Fitting a nanobody to an HPr domain-containing protein

The surface this nanobody covers is a mostly helical patch on an HPr domain-containing protein from Hungatella hathewayi, where nonpolar side chains lie among charged ones. All structures and binding outcomes here are computed predictions rather than measurements.

Target sequence: MMEREVICGLPAGIHARTAVELYCLAKKYSGTMTLEHEGVCSNLLSMLDIMRLNVACGDKVRLAIQSPEETMAMEAIVNYIQGGQL

Starting nanobody: QVQLVESGGGLVQPGGSLRLSCAASGSVSTYLSMGWYRQAPGEQRESVASMDVLGTTTYADSVKGRFTISRDNAKNTVALQMNSLKPEDTAVYYCHAEYVERLELADYWGQGTQVTVSS

Folding the sequences together gives this model.
Amino acid sequence: MMEREVICGLPAGIHARTAVELYCLAKKYSGTMTLEHEGVCSNLLSMLDIMRLNVACGDKVRLAIQSPEETMAMEAIVNYIQGGQL
Amino acid sequence: QVQLVESGGGLVQPGGSLRLSCAASGSVSTYLSMGWYRQAPGEQRESVASMDVLGTTTYADSVKGRFTISRDNAKNTVALQMNSLKPEDTAVYYCHAEYVERLELADYWGQGTQVTVSS
């Protein structure tokens, strides 16, 4: 299992389009992937969970991944949340 | 509300090709996926091909290598190129789309277009 704290660099935060893109990115990997913000844990494989996130640009989030692909998944998802393009 | 309109169905000989097109109108800025399902008489509707917002494609095993899904973002259309058609591909083909609206997933379906592969 890998865990990292990430500062959100997405100008619009995580909602609407960025929430959909994050969901689709996470679905490329198997295992358990969660994002925590202000004590709320969200399953990245649940579109409803992600849509309920209230993450703005500059917010700190904690990403946890348990997967055979956890190194690749962590790199891809962290880069996206930090403001990388897909 | 999103409306989906299919075109391109028809009658073709075995081994032939057809290209289906689906145009989406209405609010289209936050789509999750678009794709194609098909249903033959007496059978359950089955997924054929889909493409999500990142461009990741999924195909049914029975069509892999013969069918290609593509999308034109400027025209908000999705197409299905069907090559090496077989009689077993005969079905009504439906465009399907998923959108995220007001914290809900919304599904939209086209009216369907008939594809018939026969001598």

Residues are numbered sequentially along each chain, not by an antibody scheme. Initially, the binder's CDR1 loop meets target Val20 and Tyr23, CDR2 gathers around target Cys24, and CDR3 covers target Met47 and Met51. Each candidate makes swaps in the parent sequence, the best binder so far, and is compared with it.

Is Leu54 to Phe good or bad for binding?

Prediction: Very bad. In CDR2, Leu54 nestles against target Glu21, Cys24, Leu25 and Leu86. With Phe the binder cannot be placed reliably, perhaps because the ring is too bulky for this site.

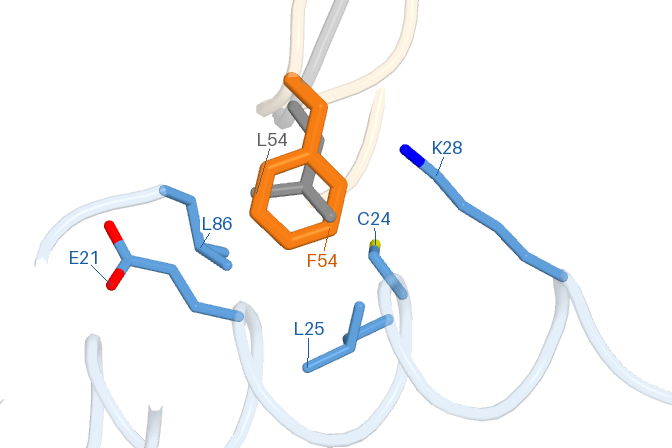
Leu54 to Phe near target Glu21, Cys24, Leu25 and Leu86, with the old side chain gray, the new one orange and target residues blue. Dashes in these pictures mark polar contacts in a single prediction; the description keeps to bonds found in a majority of the models.

Are Ser29 to Arg, Thr30 to Leu and Leu54 to Ile together deleterious to binding?

Prediction: No, they are advantageous, and this candidate becomes the parent sequence. In CDR1, Thr30 touches only target Val20, whereas Leu30 also reaches Ala16, Arg17 and Met51. Ile54 keeps leucine's partners, position 29 makes no lasting contact either way, and binder Leu32 loses target Val20. Wider nonpolar coverage by Leu30 may help, but no swap can be credited alone.

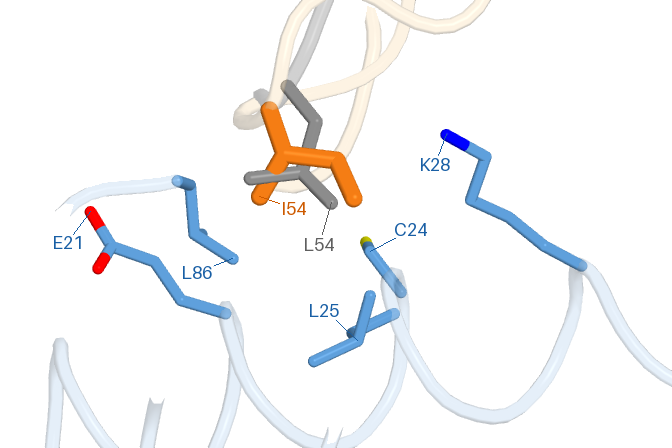
Leu54 to Ile near target Glu21, Cys24, Leu25 and Leu86.

Does combining Leu30 to Lys, Tyr31 to Asp and Val100 to Thr hurt binding?

Prediction: Yes, severely. In the parent sequence, Leu30 and CDR3's Val100 share target Met51, Val100 also meets target Met47, and Tyr31 grazes target Val20. The candidate has no dependable docking position, possibly because charged and polar groups are costly to bury here.

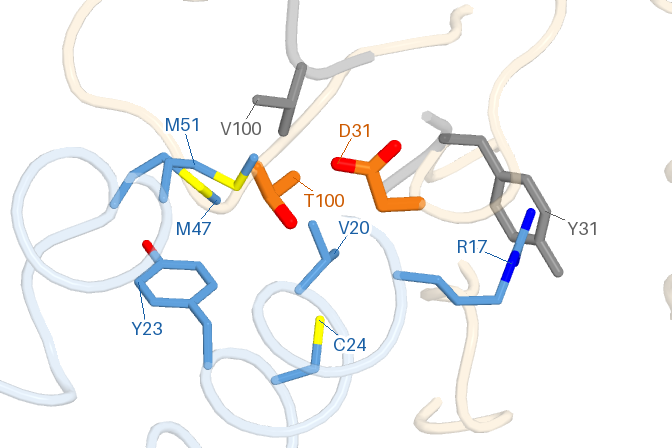
Val100 to Thr and Tyr31 to Asp, overlaid on the parent's pose, near target Val20, Met47 and Met51.

Would the Glu104 to Lys candidate be preferred over the parent sequence?

Prediction: No, they bind about equally, so Glu104 stays. Neither side chain at this CDR3 position steadily touches the target, which probably explains why reversing the charge matters so little.

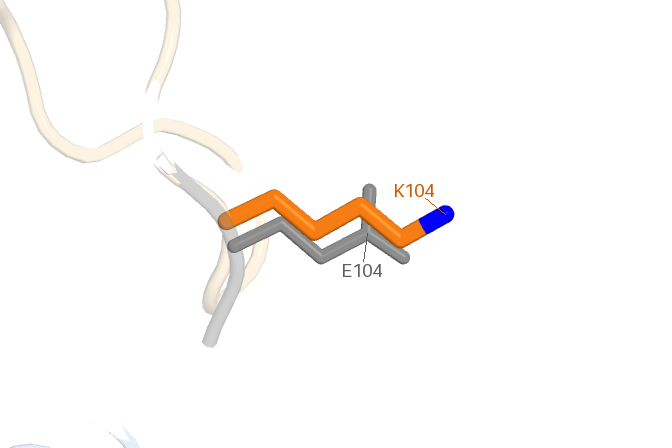
Glu104 to Lys, with no target residue close enough to draw.

What happens to binding with Leu30 to Arg, Asp52 to Ser and Thr56 to Arg?

Prediction: It likely falls sharply. Besides replacing the well-packed Leu30, these swaps alter CDR2, where Asp52 rests on target Cys24 and Thr56 skims target Lys28. No reliable complex emerges. New positive charges near target Arg17 and Lys28 may be repelled, though the three effects cannot be separated.

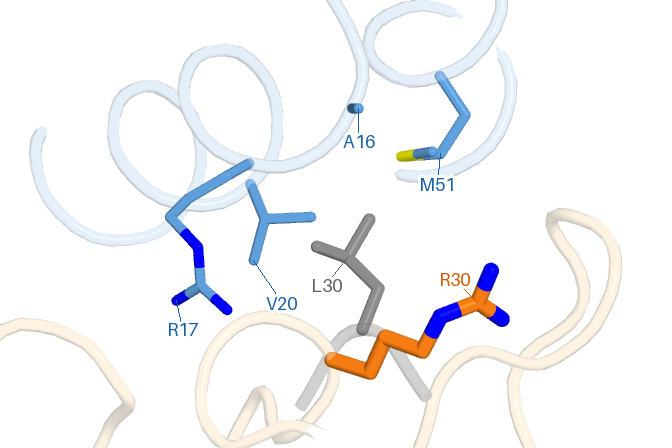
Leu30 to Arg, overlaid on the parent's pose, near target Ala16, Arg17, Val20 and Met51.

Is Asp52 to Tyr good or bad for binding?

Prediction: Very bad. The short Asp52 fits against target Cys24, while Tyr leaves the binder's placement uncertain. There may be too little room for an aromatic ring.

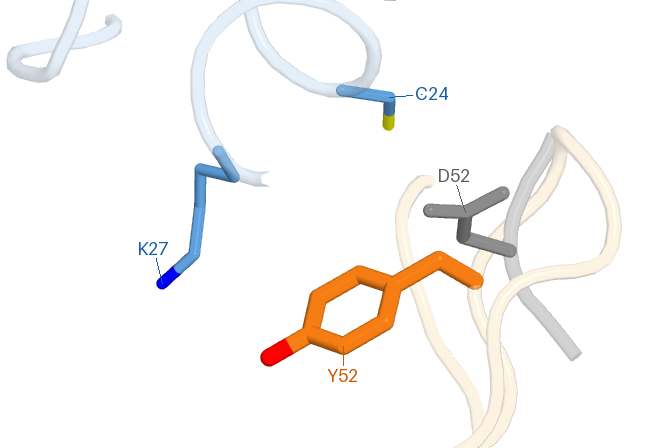
Asp52 to Tyr near target Cys24 and Lys27.

Are Tyr31 to Gln, Leu32 to Phe and Leu105 to Phe together deleterious?

Prediction: Yes, strongly. Leu32 touches target Tyr23, and Phe32 extends this to target Cys24 and Met47. Position 31 still brushes target Val20, and position 105 still meets target Met47. These contacts do not explain the loss, but show that touching more need not mean fitting better.

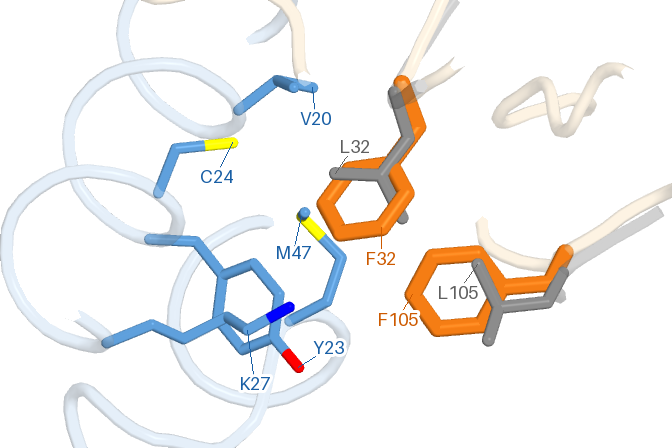
Leu32 to Phe and Leu105 to Phe near target Tyr23, Cys24 and Met47.

Does Leu105 to Ile hurt binding?

Prediction: No, it helps, and Ile105 joins the parent sequence. Both isomers lie against target Met47 from CDR3. With the partner unchanged, the cause is unclear, though branching nearer the backbone may give a snugger fit.

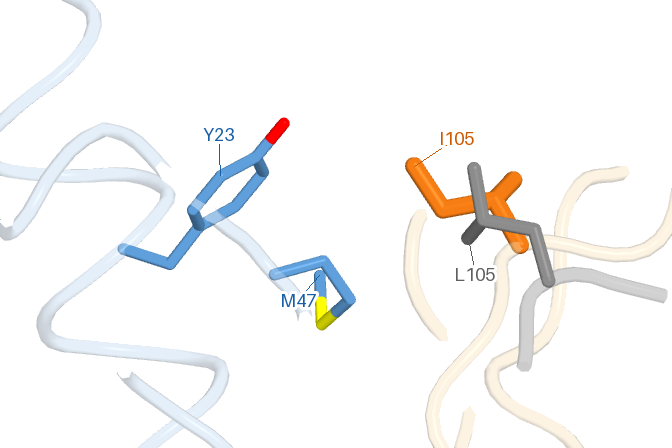
Leu105 to Ile near target Tyr23 and Met47.

Would the Leu30 to Pro candidate be preferred?

Prediction: No, the parent sequence binds far better. Pro30 keeps target Ala16, Arg17 and Val20 but loses Met51, while binder Val53 gains target Val20. Proline's shorter reach and constrained backbone may both contribute.

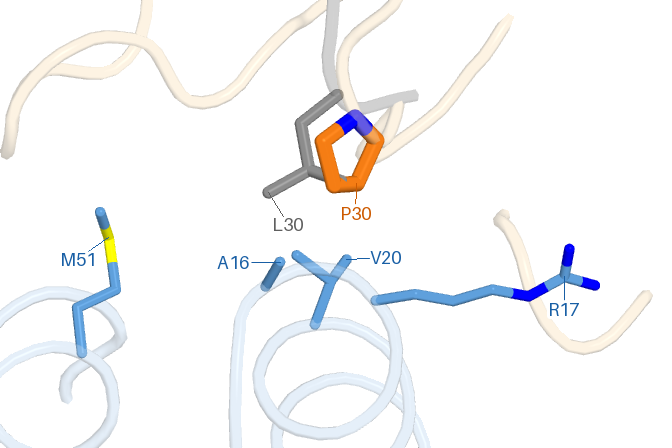
Leu30 to Pro near target Ala16, Arg17, Val20 and Met51.

What happens to binding with Ile105 to Asn?

Prediction: It likely drops steeply. Ile105 sits against target Met47, which Asn only grazes. Binder Val100 also loses target Met51, although binder Val53 picks up target Val20. A polar amide seems a poor partner for the greasy methionine.

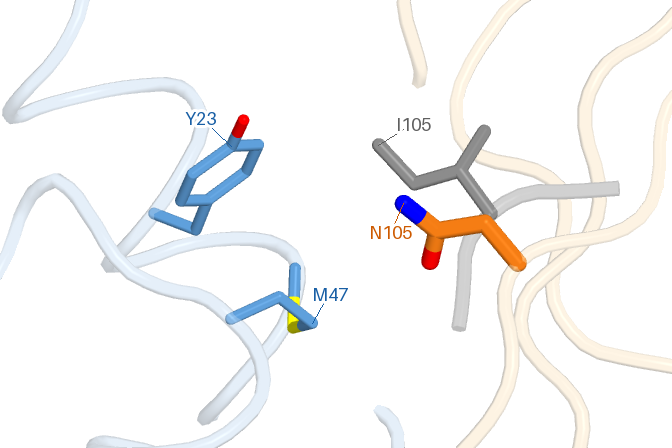
Ile105 to Asn near target Tyr23 and Met47.

Is Leu30 to Tyr good or bad for binding?

Prediction: Very bad. Although larger, Tyr30 retains only target Ala16, giving up Arg17, Val20 and Met51. Its flat ring probably cannot settle where leucine does.

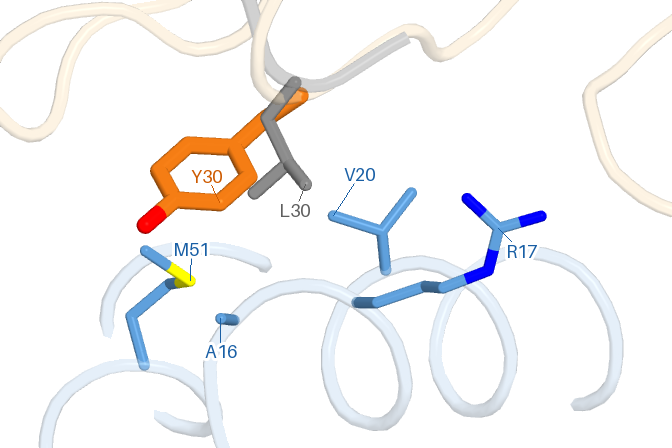
Leu30 to Tyr near target Ala16, Arg17, Val20 and Met51.

Is Leu32 to Val deleterious to binding?

Prediction: No, it is advantageous, and Val32 is carried forward. In the current parent sequence, Leu32 touches target Tyr23 and Met47; Val32 meets target Val20 instead. Binder Ile105 gains target Tyr23, and binder Thr56 settles against target Lys28. The smaller side chain may let neighboring loops seat more closely.

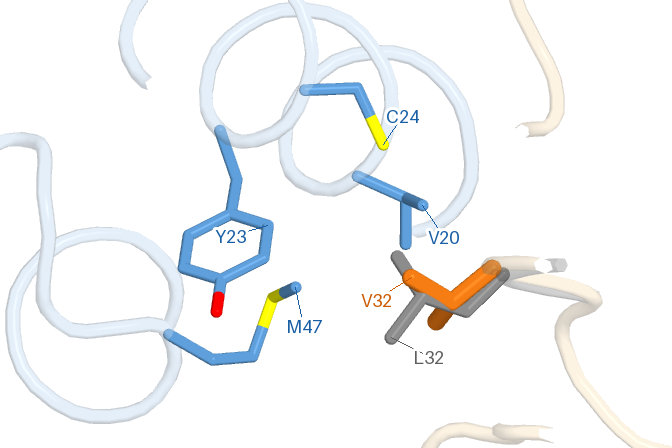
Leu32 to Val near target Val20, Tyr23, Cys24 and Met47.

Does Tyr31 to Arg hurt binding?

Prediction: No, binding is essentially unchanged, and Tyr31 stays. Either side chain merely brushes target Val20, suggesting a peripheral position. Binder Val53 loses target Glu21 and Cys24 without evident cost.

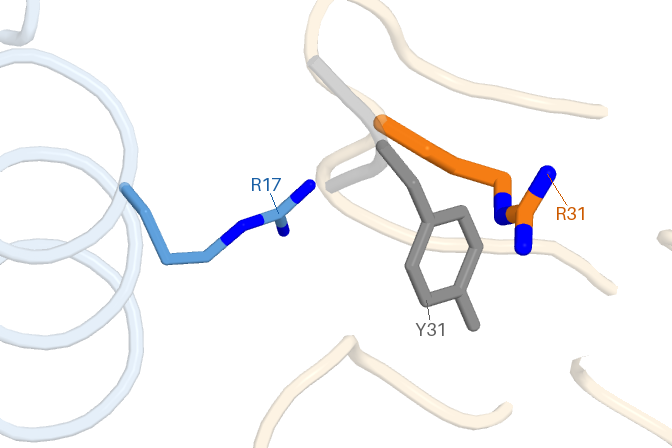
Tyr31 to Arg near target Arg17.

Would the Val53 to Tyr candidate be preferred?

Prediction: No, the parent sequence binds better. Val53 contacts target Glu21 and Cys24, while Tyr53 trades the cysteine for target Arg17 and Val20. Binder Val32 loses target Val20, and binder Val100 loses target Met47, so the ring may gain its contacts at other loops' expense.

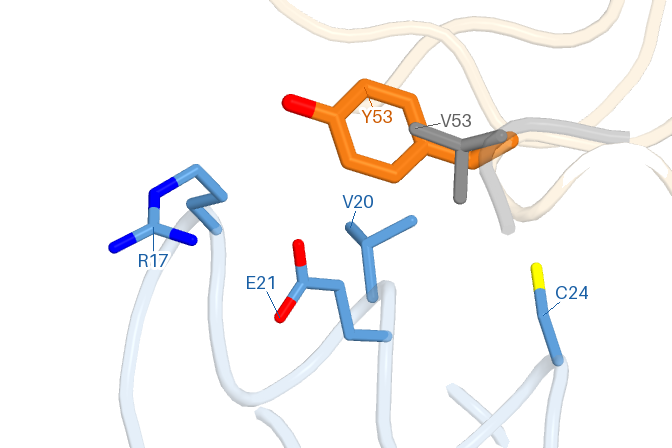
Val53 to Tyr near target Arg17, Val20, Glu21 and Cys24.

What happens to binding with Leu30 to Gln, Val100 to Thr and Ile105 to Val?

Prediction: It likely goes far down. Leu30 now lies on target Ala16 and Val20, and Gln30 shifts to target Arg17 and Val20. Thr100 loses target Met47 and Met51, only skimming Val20, while Val105 keeps target Met47 but drops Tyr23. Reduced nonpolar packing is a plausible cause, with no single swap isolated.

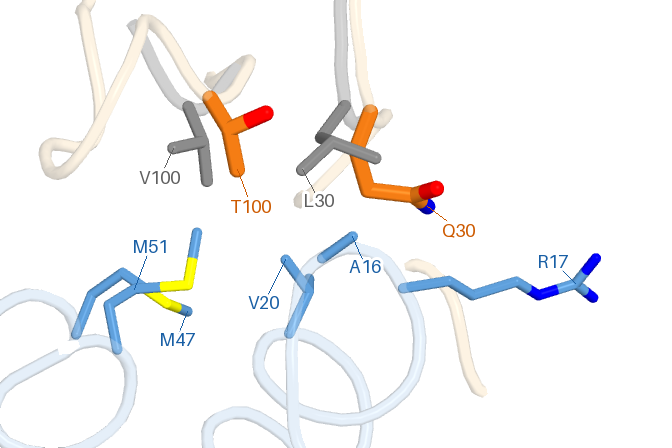
Leu30 to Gln and Val100 to Thr near target Ala16, Arg17, Val20, Met47 and Met51.

Is Leu30 to His good or bad for binding?

Prediction: Very bad. His30 holds target Ala16 but loses Val20, and binder Thr56 parts from target Lys28. As with tyrosine, a ring bearing polar atoms appears to be a poor substitute for leucine.

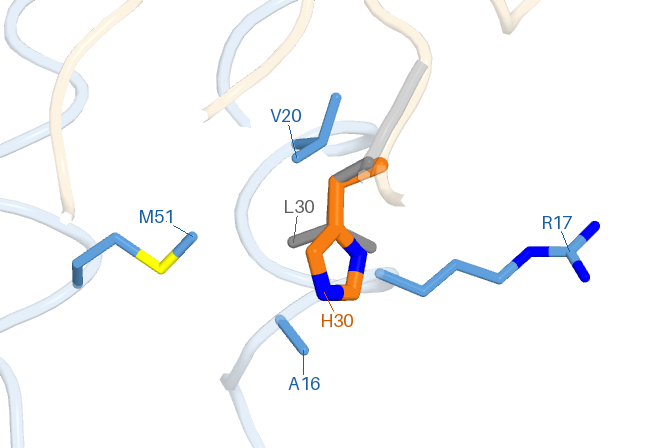
Leu30 to His near target Ala16, Arg17, Val20 and Met51.

The best design overall carries Ser29 to Arg, Thr30 to Leu, Leu32 to Val, Leu54 to Ile and Leu105 to Ile. It is predicted to bind far better than the starting nanobody, with a confidently modelled interface.

Final sequence: QVQLVESGGGLVQPGGSLRLSCAASGSVRLYVSMGWYRQAPGEQRESVASMDVIGTTTYADSVKGRFTISRDNAKNTVALQMNSLKPEDTAVYYCHAEYVERLEIADYWGQGTQVTVSS

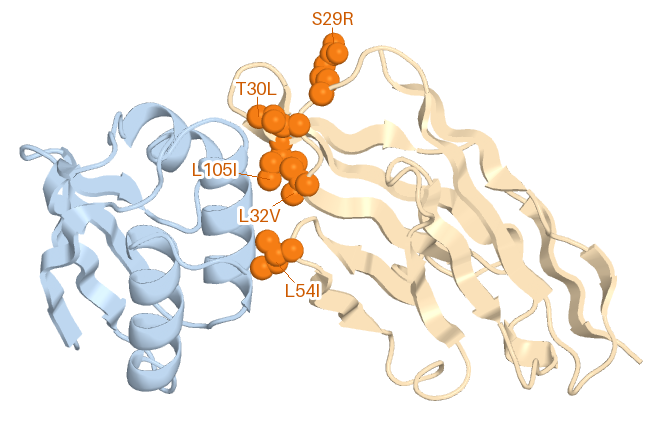
The whole final complex, with the target pale blue, the binder pale orange and side chains that differ from the start as orange spheres.

For this target, the predictions favor branched, nonpolar side chains of modest size. In CDR1, that means Leu30 against target Ala16 and Val20, with the smaller Val32 alongside. In CDR2, Asp52, Val53 and Ile54 surround target Cys24, with Ile54 reaching target Leu25 and Leu86, and Thr56 meeting target Lys28. In CDR3, Val100, Leu103 and Ile105 together cover target Tyr23, Met47, Leu48 and Met51.

Binder positions 31 and 104 each tolerate the positive charge tried there. The predictions disfavor Pro, Tyr or His at 30, the aromatic rings tried at 52, 53 and 54, and polar Asn at 105. They also caution against charged or amide side chains at 30 and Thr at 100, though that evidence comes only from combined swaps.